Shaping a minibinder against a ribosomal RNA adenine methylase domain

The starting design was a 66-residue minibinder that laid two helices against its target, a ribosomal RNA adenine methylase transferase N-terminal domain-containing protein from Acidimicrobiales. All structures and binding outcomes here were estimated by computation, and none has been measured.

Target sequence: MSGAAGPWGWHQLDRRWCRRLVEQADIRPGELVLDVGAGTGAITSELVDAGARVVAVELHARRAATLRNRFAGRPVKVVQADASALRLPGRPFKVVANPPFAISTALLRQLTNPRSHLEQAALVLPAWAAVRWAAGRGVGGIASRSRFTIELGSRVPARGFRPAPPEAARLLLIRRSGPTPRRAPRSG

Starting binder sequence: MDLDALTDEELAAYRAQLGRDIAAFQRKPGRALEEGTIDWEEADRENDRLERLQREANRVYAKRNP

Folding the sequences together gives this model.
């Protein structure tokens, strides 16, 4: 919860910035993409328009139900889950997300884990946090460099969110640069 | 603090105050970064503490509002 934010404390990224975020993720039709902390579905909508198959992750039951209704019949699977304990796909995937504060470090740790099948991520983070990770600070930052390139992306001004966060944000861009782990066995 | 023992009203007040604390925190390393005076160790420690607190509060809230 932050500033004048609603009860969930989430800053919705406006549509133009959602489009820019998705463009920088270089989404190809048919790719599996996770939207972690999907909220109202602003990023999910742009991912679908780009041809992705989306897994929208949302902790709160009411928001998850709204997402299911909004994207009925579209290539979107809504998962109600605590993203800090999220099971990642056992096949190549991308992440494009504006994650809530509460799970940002946990999410980055999971995505850059040695067993992760992450190919690419574009995350909107507070500017200082993005710099922290790009510089190799924080838990797991140095170890992830052998598997991933982690770079700063575009700046997102505070006015690009509703409600506005206390400071501007930056994109954090993560790309696999090391070997892909062995693919997990398929179930069912 | 046992968040599960709070009333709905008390939990809402706790989450609102935590949101204000997080916003206040985020301004400090942002300004320090621009000024070249950032204390990364302090910023990391406070960030991790606040992330944990908000995650716990959100888990309790979500449990009450399935």
């Amino acid at each position: 919860m932050s500033g004048a934010a609603g009860p969930w404390g989430w800053h919705q990224l406006d549509r133009r910035w959602c489009r820019r975020l998705v463009e920088q993720a270089d989404i190809r039709p048919g790719e599996l993409v996770l939207d972690v902390g999907a909220g109202t579905g602003a990023i999910t909508s742009e991912l679908v328009d780009a041809g992705a198959r989306v897994v929208a992750v949302e902790l709160h039951a009411r928001r998850a139900a709204t997402l299911r209704n909004r994207f009925a019949g579209r290539p979107v699977k809504v998962v109600q889950a605590d993203a800090s304990a999220l099971r990642l796909p056992g096949r190549p995937f991308k992440v494009v997300a504006n994650p809530p504060f509460a799970i940002s470090t946990a999410l980055l740790r999971q995505l850059t884990n040695p067993r992760s099948h992450l190919e690419q991520a574009a995350l909107v983070l507070p500017a200082w946090a993005a710099v922290r990770w790009a510089a190799g600070r924080g838990v797991g930052g140095i170890a992830s460099r052998s598997r991933f390139t982690i770079e700063l992306g575009s700046r997102v001004p505070a006015r690009g969110f509703r409600p506005a966060p206390p400071e501007a944000a930056r994109l954090l861009l993560i790309r696999r640069s090391g070997p892909t782990p062995r693919r997990a066995p398929r179930s069912g | 603090m046992d968040l599960d023992a709070l009333t709905d009203e008390e939990l809402a007040a706790y989450r609102a105050q935590l949101g204000r604390d997080i916003a206040a925190f985020q301004r400090k390393p942002g300004r320090a970064l621009e000024e070249g005076t950032i204390d990364w160790e302090e910023a990391d420690r406070e960030n991790d503490r606040l992330e944990r607190l908000q995650r716990e509060a959100n888990r309790v809230y979500a449990k009450r509002n399935p």

In the binder's first helix, Arg15 hydrogen-bonded to the backbone of target Pro7, Phe25, Pro29 and Leu33 gathered around target Trp128, and Gln26 and Arg27 rested on target Pro166. In the second helix, Trp40, Asp44 and Asp48 engaged target Arg132, while Asn47, Leu50, Glu51, Gln54 and Arg55 followed the target from Phe101 to Thr105. Farther along, Arg59 paired with target Asp82, and Tyr61 lay against target Trp8 and His60. Each step was compared with the baseline, the best design up to that point.

Step 1. Once the mutation of leucine 50 to phenylalanine was introduced, the predicted interaction persisted essentially unaltered. Either side chain leaned from the second helix onto target Phe101, so an aromatic ring apparently offered little beyond leucine's hydrophobic contact. The baseline stayed.

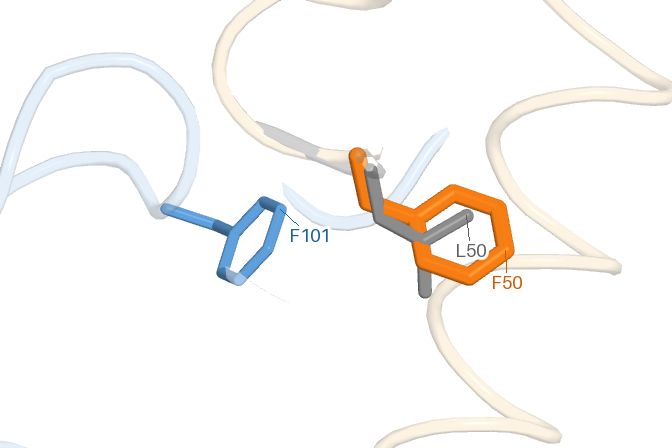
Leucine 50 to phenylalanine beside target Phe101, with the old side chain gray, the new one orange and target residues blue. Dashes in these pictures mark polar contacts in a single prediction; only those that persist from model to model count as bonds in the text.

Step 2. On the matter of phenylalanine 25 to tyrosine together with asparagine 47 to tryptophan, predicted binding suffered. Tyr25 kept the contact with target Trp128. Trp47 retained target Phe101 and Trp128 and added Ser104, Ala129 and Arg132, but binder Arg55, Arg59 and Ala62 lost their contacts. The large ring may have shifted the second helix, though this step could not separate the mutations. Neither was kept.

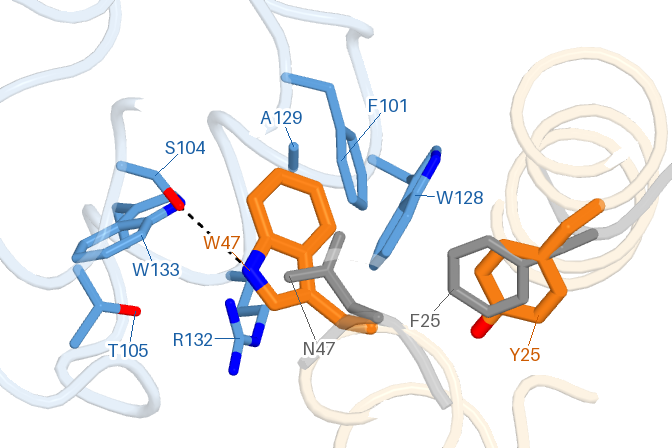
Asparagine 47 to tryptophan and phenylalanine 25 to tyrosine, with target residues including Phe101, Trp128 and Arg132.

Step 3. For alanine 23 to serine, modelled binding held steady. Both small residues only grazed target Pro166 from the first helix, and the added hydroxyl found no steady partner. Alanine remained.

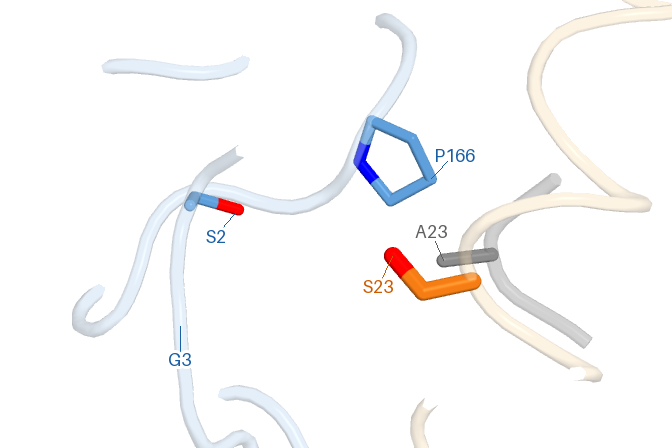
Alanine 23 to serine, with target Ser2, Gly3 and Pro166.

Step 4. Looking at tyrosine 61 to aspartate, the predicted verdict was strongly unfavorable, and the mutation was discarded. Tyrosine had rested against target Trp8 and His60, whereas the variant could not be placed reliably on the target. A short, charged side chain probably could not replace the broad ring anchoring this end of the helix.

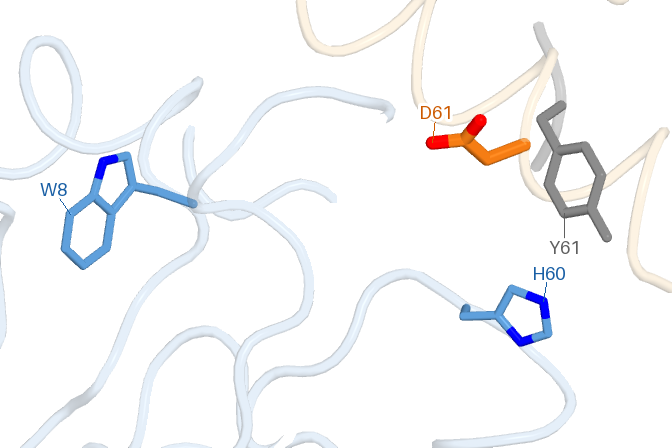
Tyrosine 61 to aspartate, with target Trp8 and His60.

Step 5. Once arginine 15 to phenylalanine and glycine 19 to aspartate were introduced, the computed interaction remained much the same. Phe15 gave up the backbone hydrogen bond and merely brushed target Pro7. Asp19 skimmed target Gly6 and Gly9, where glycine had made no lasting contact. The mutations could have been individually neutral or could have offset each other, and neither was retained.

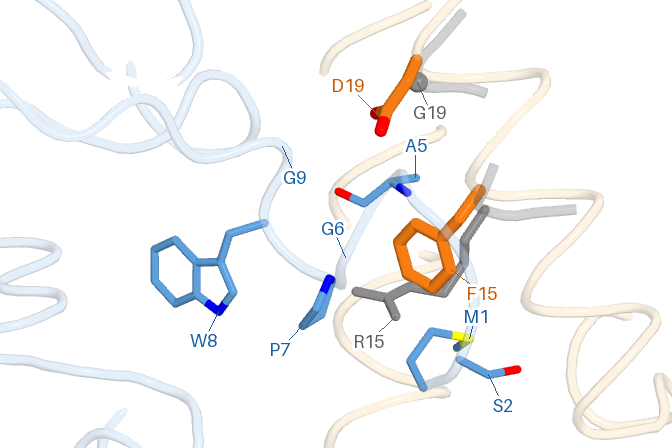
Arginine 15 to phenylalanine and glycine 19 to aspartate, with target residues including Gly6, Pro7, Trp8 and Gly9.

Step 6. On the matter of arginine 59 to tyrosine, predicted binding was largely unaffected. The salt bridge to target Asp82 gave way to a faint touch on Leu59 and Asp82 of the target. That charge pair apparently contributed little, perhaps because water competes well for such partners. The baseline stood.

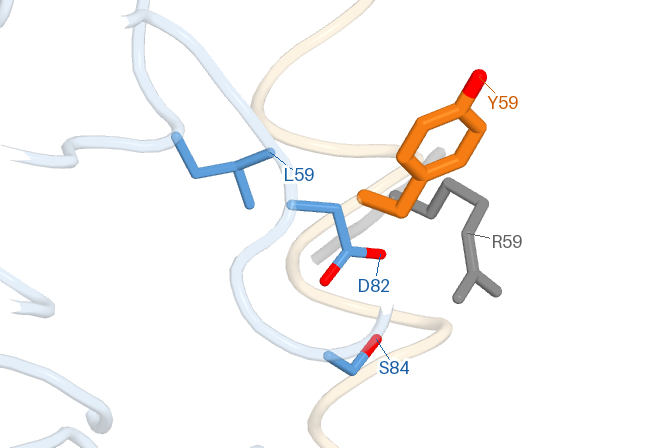
Arginine 59 to tyrosine, with target Leu59, Asp82 and Ser84.

Step 7. For leucine 18 to phenylalanine, expected binding stayed level. Neither residue made sustained contact with the target from this first-helix position, and the contacts that shifted elsewhere brought no net benefit. Leucine stayed.

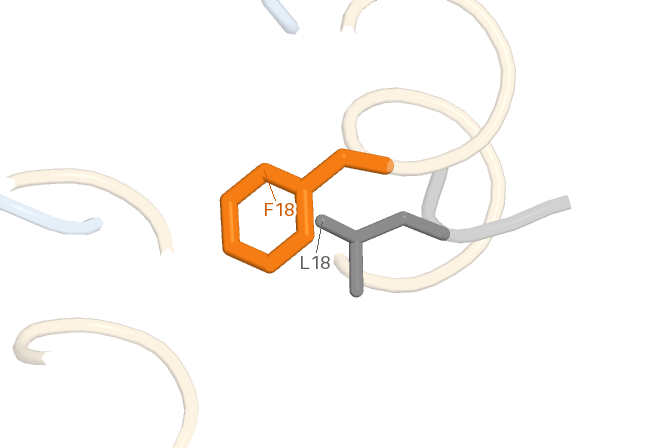
Leucine 18 to phenylalanine, with no target residue near enough to be drawn.

Step 8. Looking at asparagine 47 to serine, the computed verdict was neutral. The shorter side chain lost target Phe101 but still reached Trp128, suggesting that a small polar residue was sufficient here. The baseline kept asparagine.

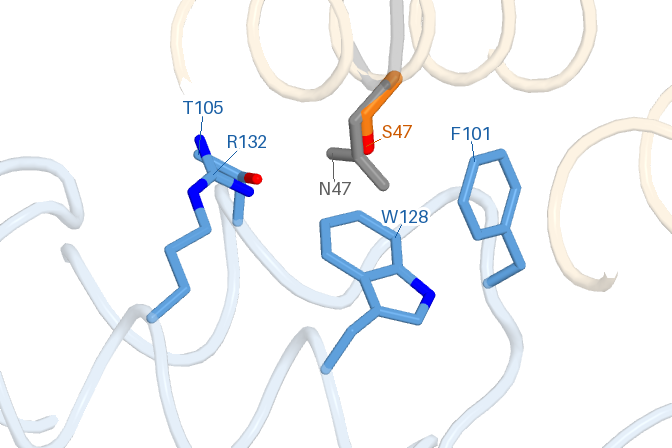
Asparagine 47 to serine, with target Phe101, Thr105, Trp128 and Arg132.

Step 9. Once asparagine 47 to tryptophan was introduced alone, the predicted interaction weakened, and the mutation was dropped. Asparagine had fitted against target Phe101 and Trp128, but this variant's placement was uncertain. Since serine was tolerated, excess bulk was a plausible cause. Tryptophan could therefore have accounted for the decline in step 2 without any harm from Tyr25.

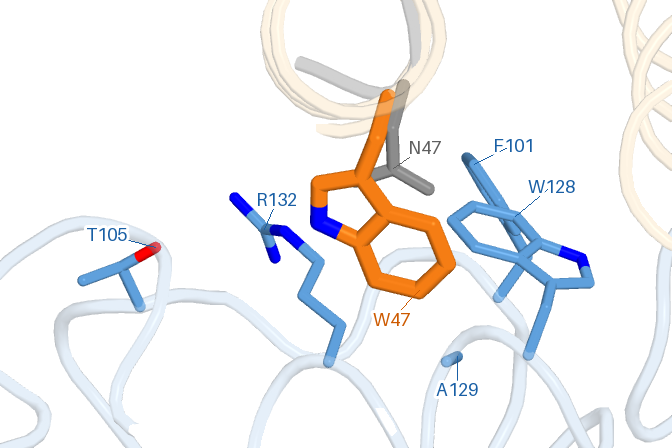
Asparagine 47 to tryptophan, with target residues including Phe101, Trp128 and Arg132.

Step 10. On the matter of alanine 16 to phenylalanine, modelled binding hardly moved. The ring reached from the first helix to target Pro7, where alanine had made no steady contact, while binder Arg59 lost its salt bridge. The extra hydrophobic contact brought no evident advantage and was not kept.

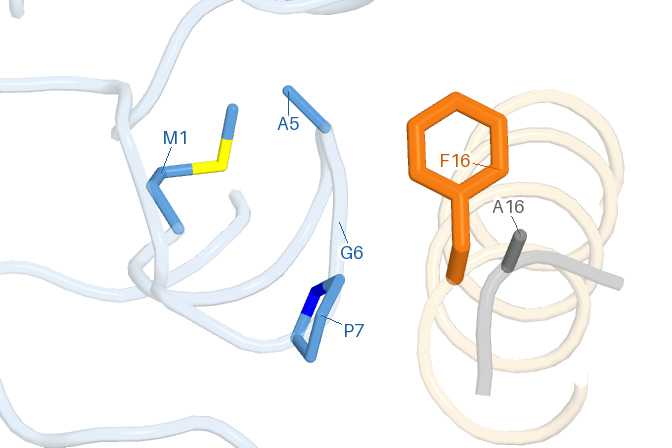
Alanine 16 to phenylalanine, with target Met1, Ala5, Gly6 and Pro7.

Step 11. For glutamine 26 to leucine, predicted binding was steady. Leucine kept target Pro166 and added Pro126 and Trp128, all suitable neighbors for a nonpolar side chain. Binder Trp40 meanwhile traded target Val131 for Trp128. The contacts did not explain the lack of improvement, and glutamine remained.

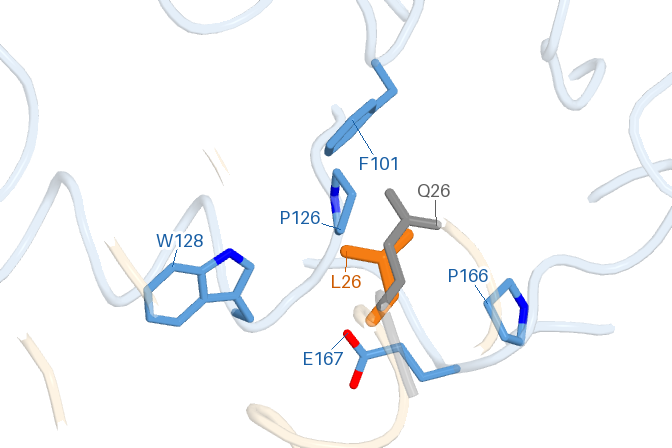
Glutamine 26 to leucine, with target residues including Pro126, Trp128 and Pro166.

Step 12. Looking at phenylalanine 25 to threonine combined with proline 66 to tyrosine, the predicted verdict was sharply unfavorable. Phe25 had lain against target Trp128, and the terminal Pro66 had scarcely reached target Ala61. No trustworthy arrangement emerged for the variant. Losing the ring beside Trp128 seemed the likelier cause, but neither mutation was tested alone. Both were discarded.

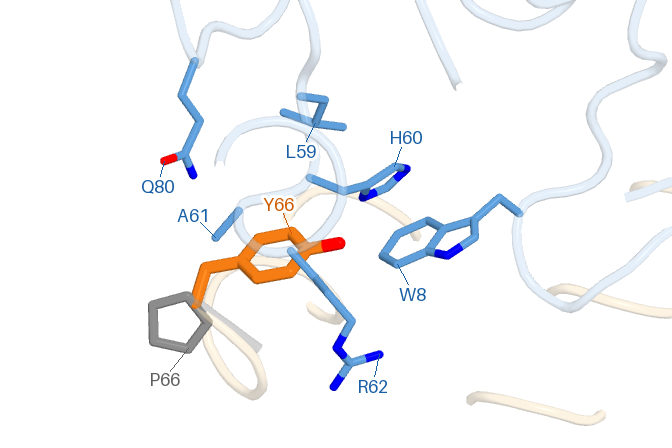
Proline 66 to tyrosine, with the variant laid onto the earlier design's pose near target Leu59, His60, Ala61 and Gln80.

Step 13. Once arginine 15 to tyrosine was introduced, the predicted interaction strengthened, and this design became the baseline. The hydrogen bond to target Pro7 was replaced by packing against target Trp8. Binder Tyr61 gained contact with target Leu59 and a hydrogen bond to the backbone of target Ala61, while binder Arg55, Arg59 and Ala62 lost contacts. Better seating around Tyr61 may have helped. Aromatic character alone was a doubtful explanation, because phenylalanine, paired with Asp19, had brought no gain.

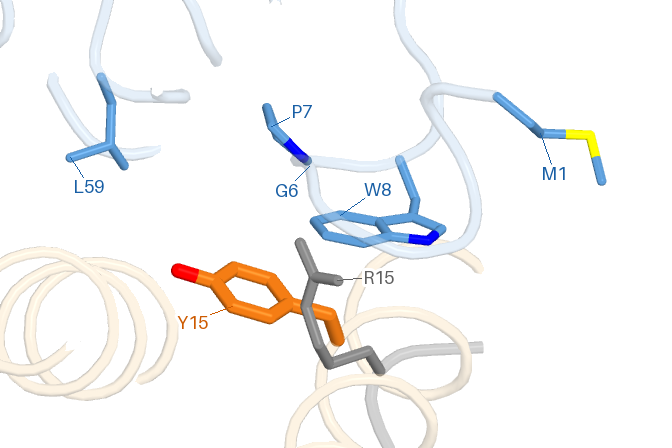
Arginine 15 to tyrosine, with target residues including Pro7, Trp8 and Leu59.

Step 14. On the matter of proline 29 to lysine together with alanine 62 to leucine, computed binding improved, and both joined Tyr15 in the baseline. Lys29 preserved the contact with target Trp128, and removing proline may have relaxed the first helix. Where alanine had by now only skimmed target Leu59, Leu62 settled against Leu59, Gln80 and Asp82, plausibly filling spare room. Binder Asn47 gained a hydrogen bond to target Thr105, Tyr15 left target Trp8, and Glu34 came near the like-charged target Glu167. The credit could not be divided between the mutations.

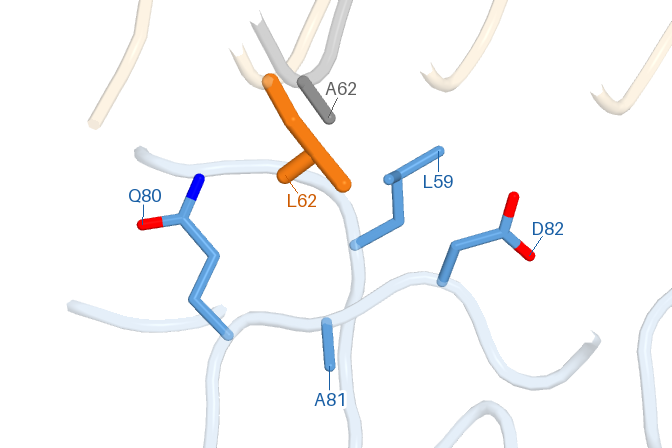
Alanine 62 to leucine, with target Leu59, Gln80, Ala81 and Asp82.

Step 15. For asparagine 47 to phenylalanine with proline 66 to leucine, predicted binding was lower, and neither was kept. Phe47 touched target Phe101, Trp128, Arg132 and Trp133 but forfeited the hydrogen bond to Thr105. Leu66 formed a backbone hydrogen bond with target Ala61, where proline had grazed Gln80. Nearby in the second helix from position 47, binder Glu51 lost its hold on target Ile103 and the Ala106 backbone. Crowding at position 47 would fit the tryptophan results, although Leu66 could also have contributed.

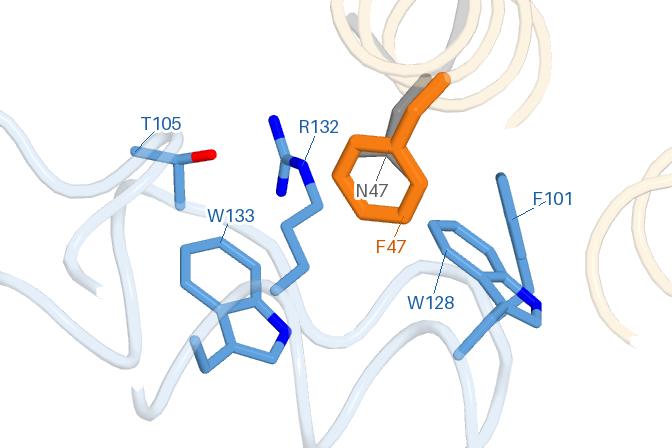
Asparagine 47 to phenylalanine, with target residues including Phe101, Thr105, Trp128 and Arg132.

Step 16. Looking at glutamate 34 to lysine, the modelled verdict was neutral. A like-charge encounter with target Glu167 became a salt bridge, and binder Tyr15 regained target Trp8. Attractive as that chemistry was, this charge pair apparently mattered little, and the baseline kept glutamate.

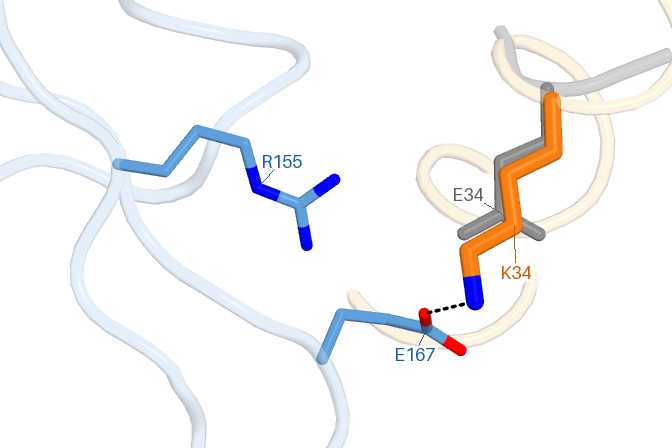
Glutamate 34 to lysine, with target Arg155 and Glu167.

Step 17. Once lysine 29 to arginine was introduced, the predicted interaction persisted with little change. Both long, positively charged side chains lay against target Trp128 and seemed interchangeable there. Lysine stayed.

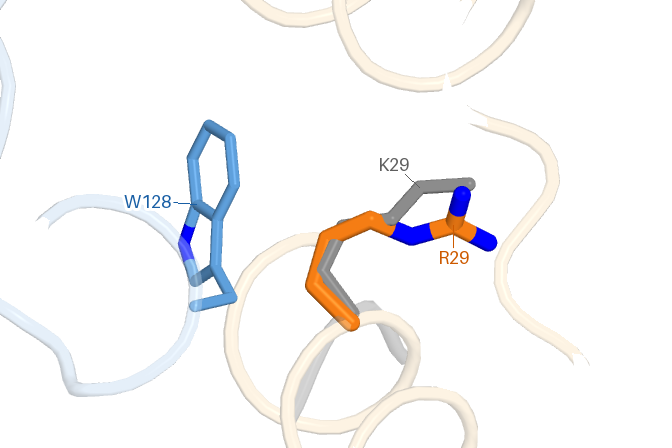
Lysine 29 to arginine, with target Trp128.

Step 18. On the matter of tyrosine 15 to glutamate, predicted binding improved, and the mutation was kept. In this baseline tyrosine only brushed target Pro7 and Leu59, whereas glutamate rested against Pro7. Binder Gln26 gained target Pro126, and binder Asp48 formed a salt bridge with target Arg109. Since both tyrosine and glutamate had helped at this position, the gains may have reflected how the whole binder settled. The local contacts did not fully explain them.

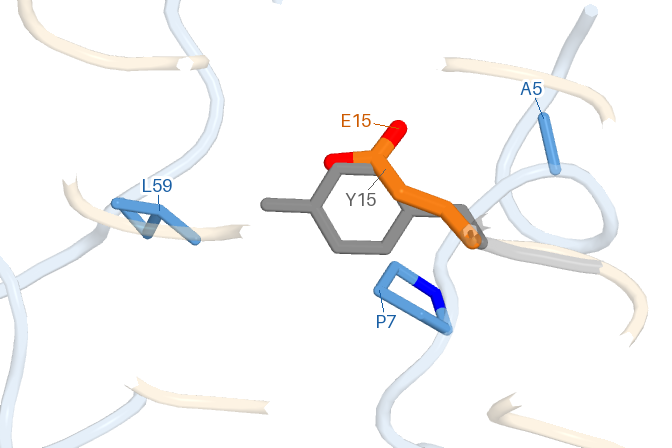
Tyrosine 15 to glutamate, with target Ala5, Pro7 and Leu59.

The best design overall came from step 18. It carried arginine 15 to glutamate, proline 29 to lysine and alanine 62 to leucine, and was predicted to bind far better than the start, with a confidently modelled interface.

Final binder sequence: MDLDALTDEELAAYEAQLGRDIAAFQRKKGRALEEGTIDWEEADRENDRLERLQREANRVYLKRNP

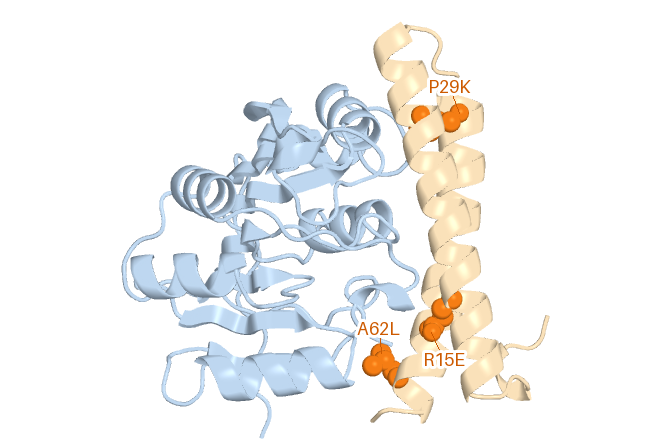
The whole final complex, with the target pale blue, the binder pale orange and side chains that differ from the start as orange spheres.

The predictions favored a binder that held both ends of this surface. At one end, target Trp128 was surrounded by the aromatic Phe25 and Trp40, the hydrophobic Leu33 and a long, basic side chain at position 29, with binder Asp44 pairing with target Arg132. At the other, they favored the ring of Tyr61 against target Leu59 and His60, and leucine at position 62, which arrived together with Lys29. Between the ends, binder Glu51 hydrogen-bonded to the target backbone from Ser104 to Ala106, and position 47 suited a small polar residue. Glutamate was the preferred choice at position 15, beside target Pro7.

The predictions argued against large aromatics at position 47, aspartate at position 61 and, less certainly, removal of the ring at position 25. They gave little reward for extra hydrophobic contact at positions 16 and 26, or for salt bridges to target Asp82 and Glu167.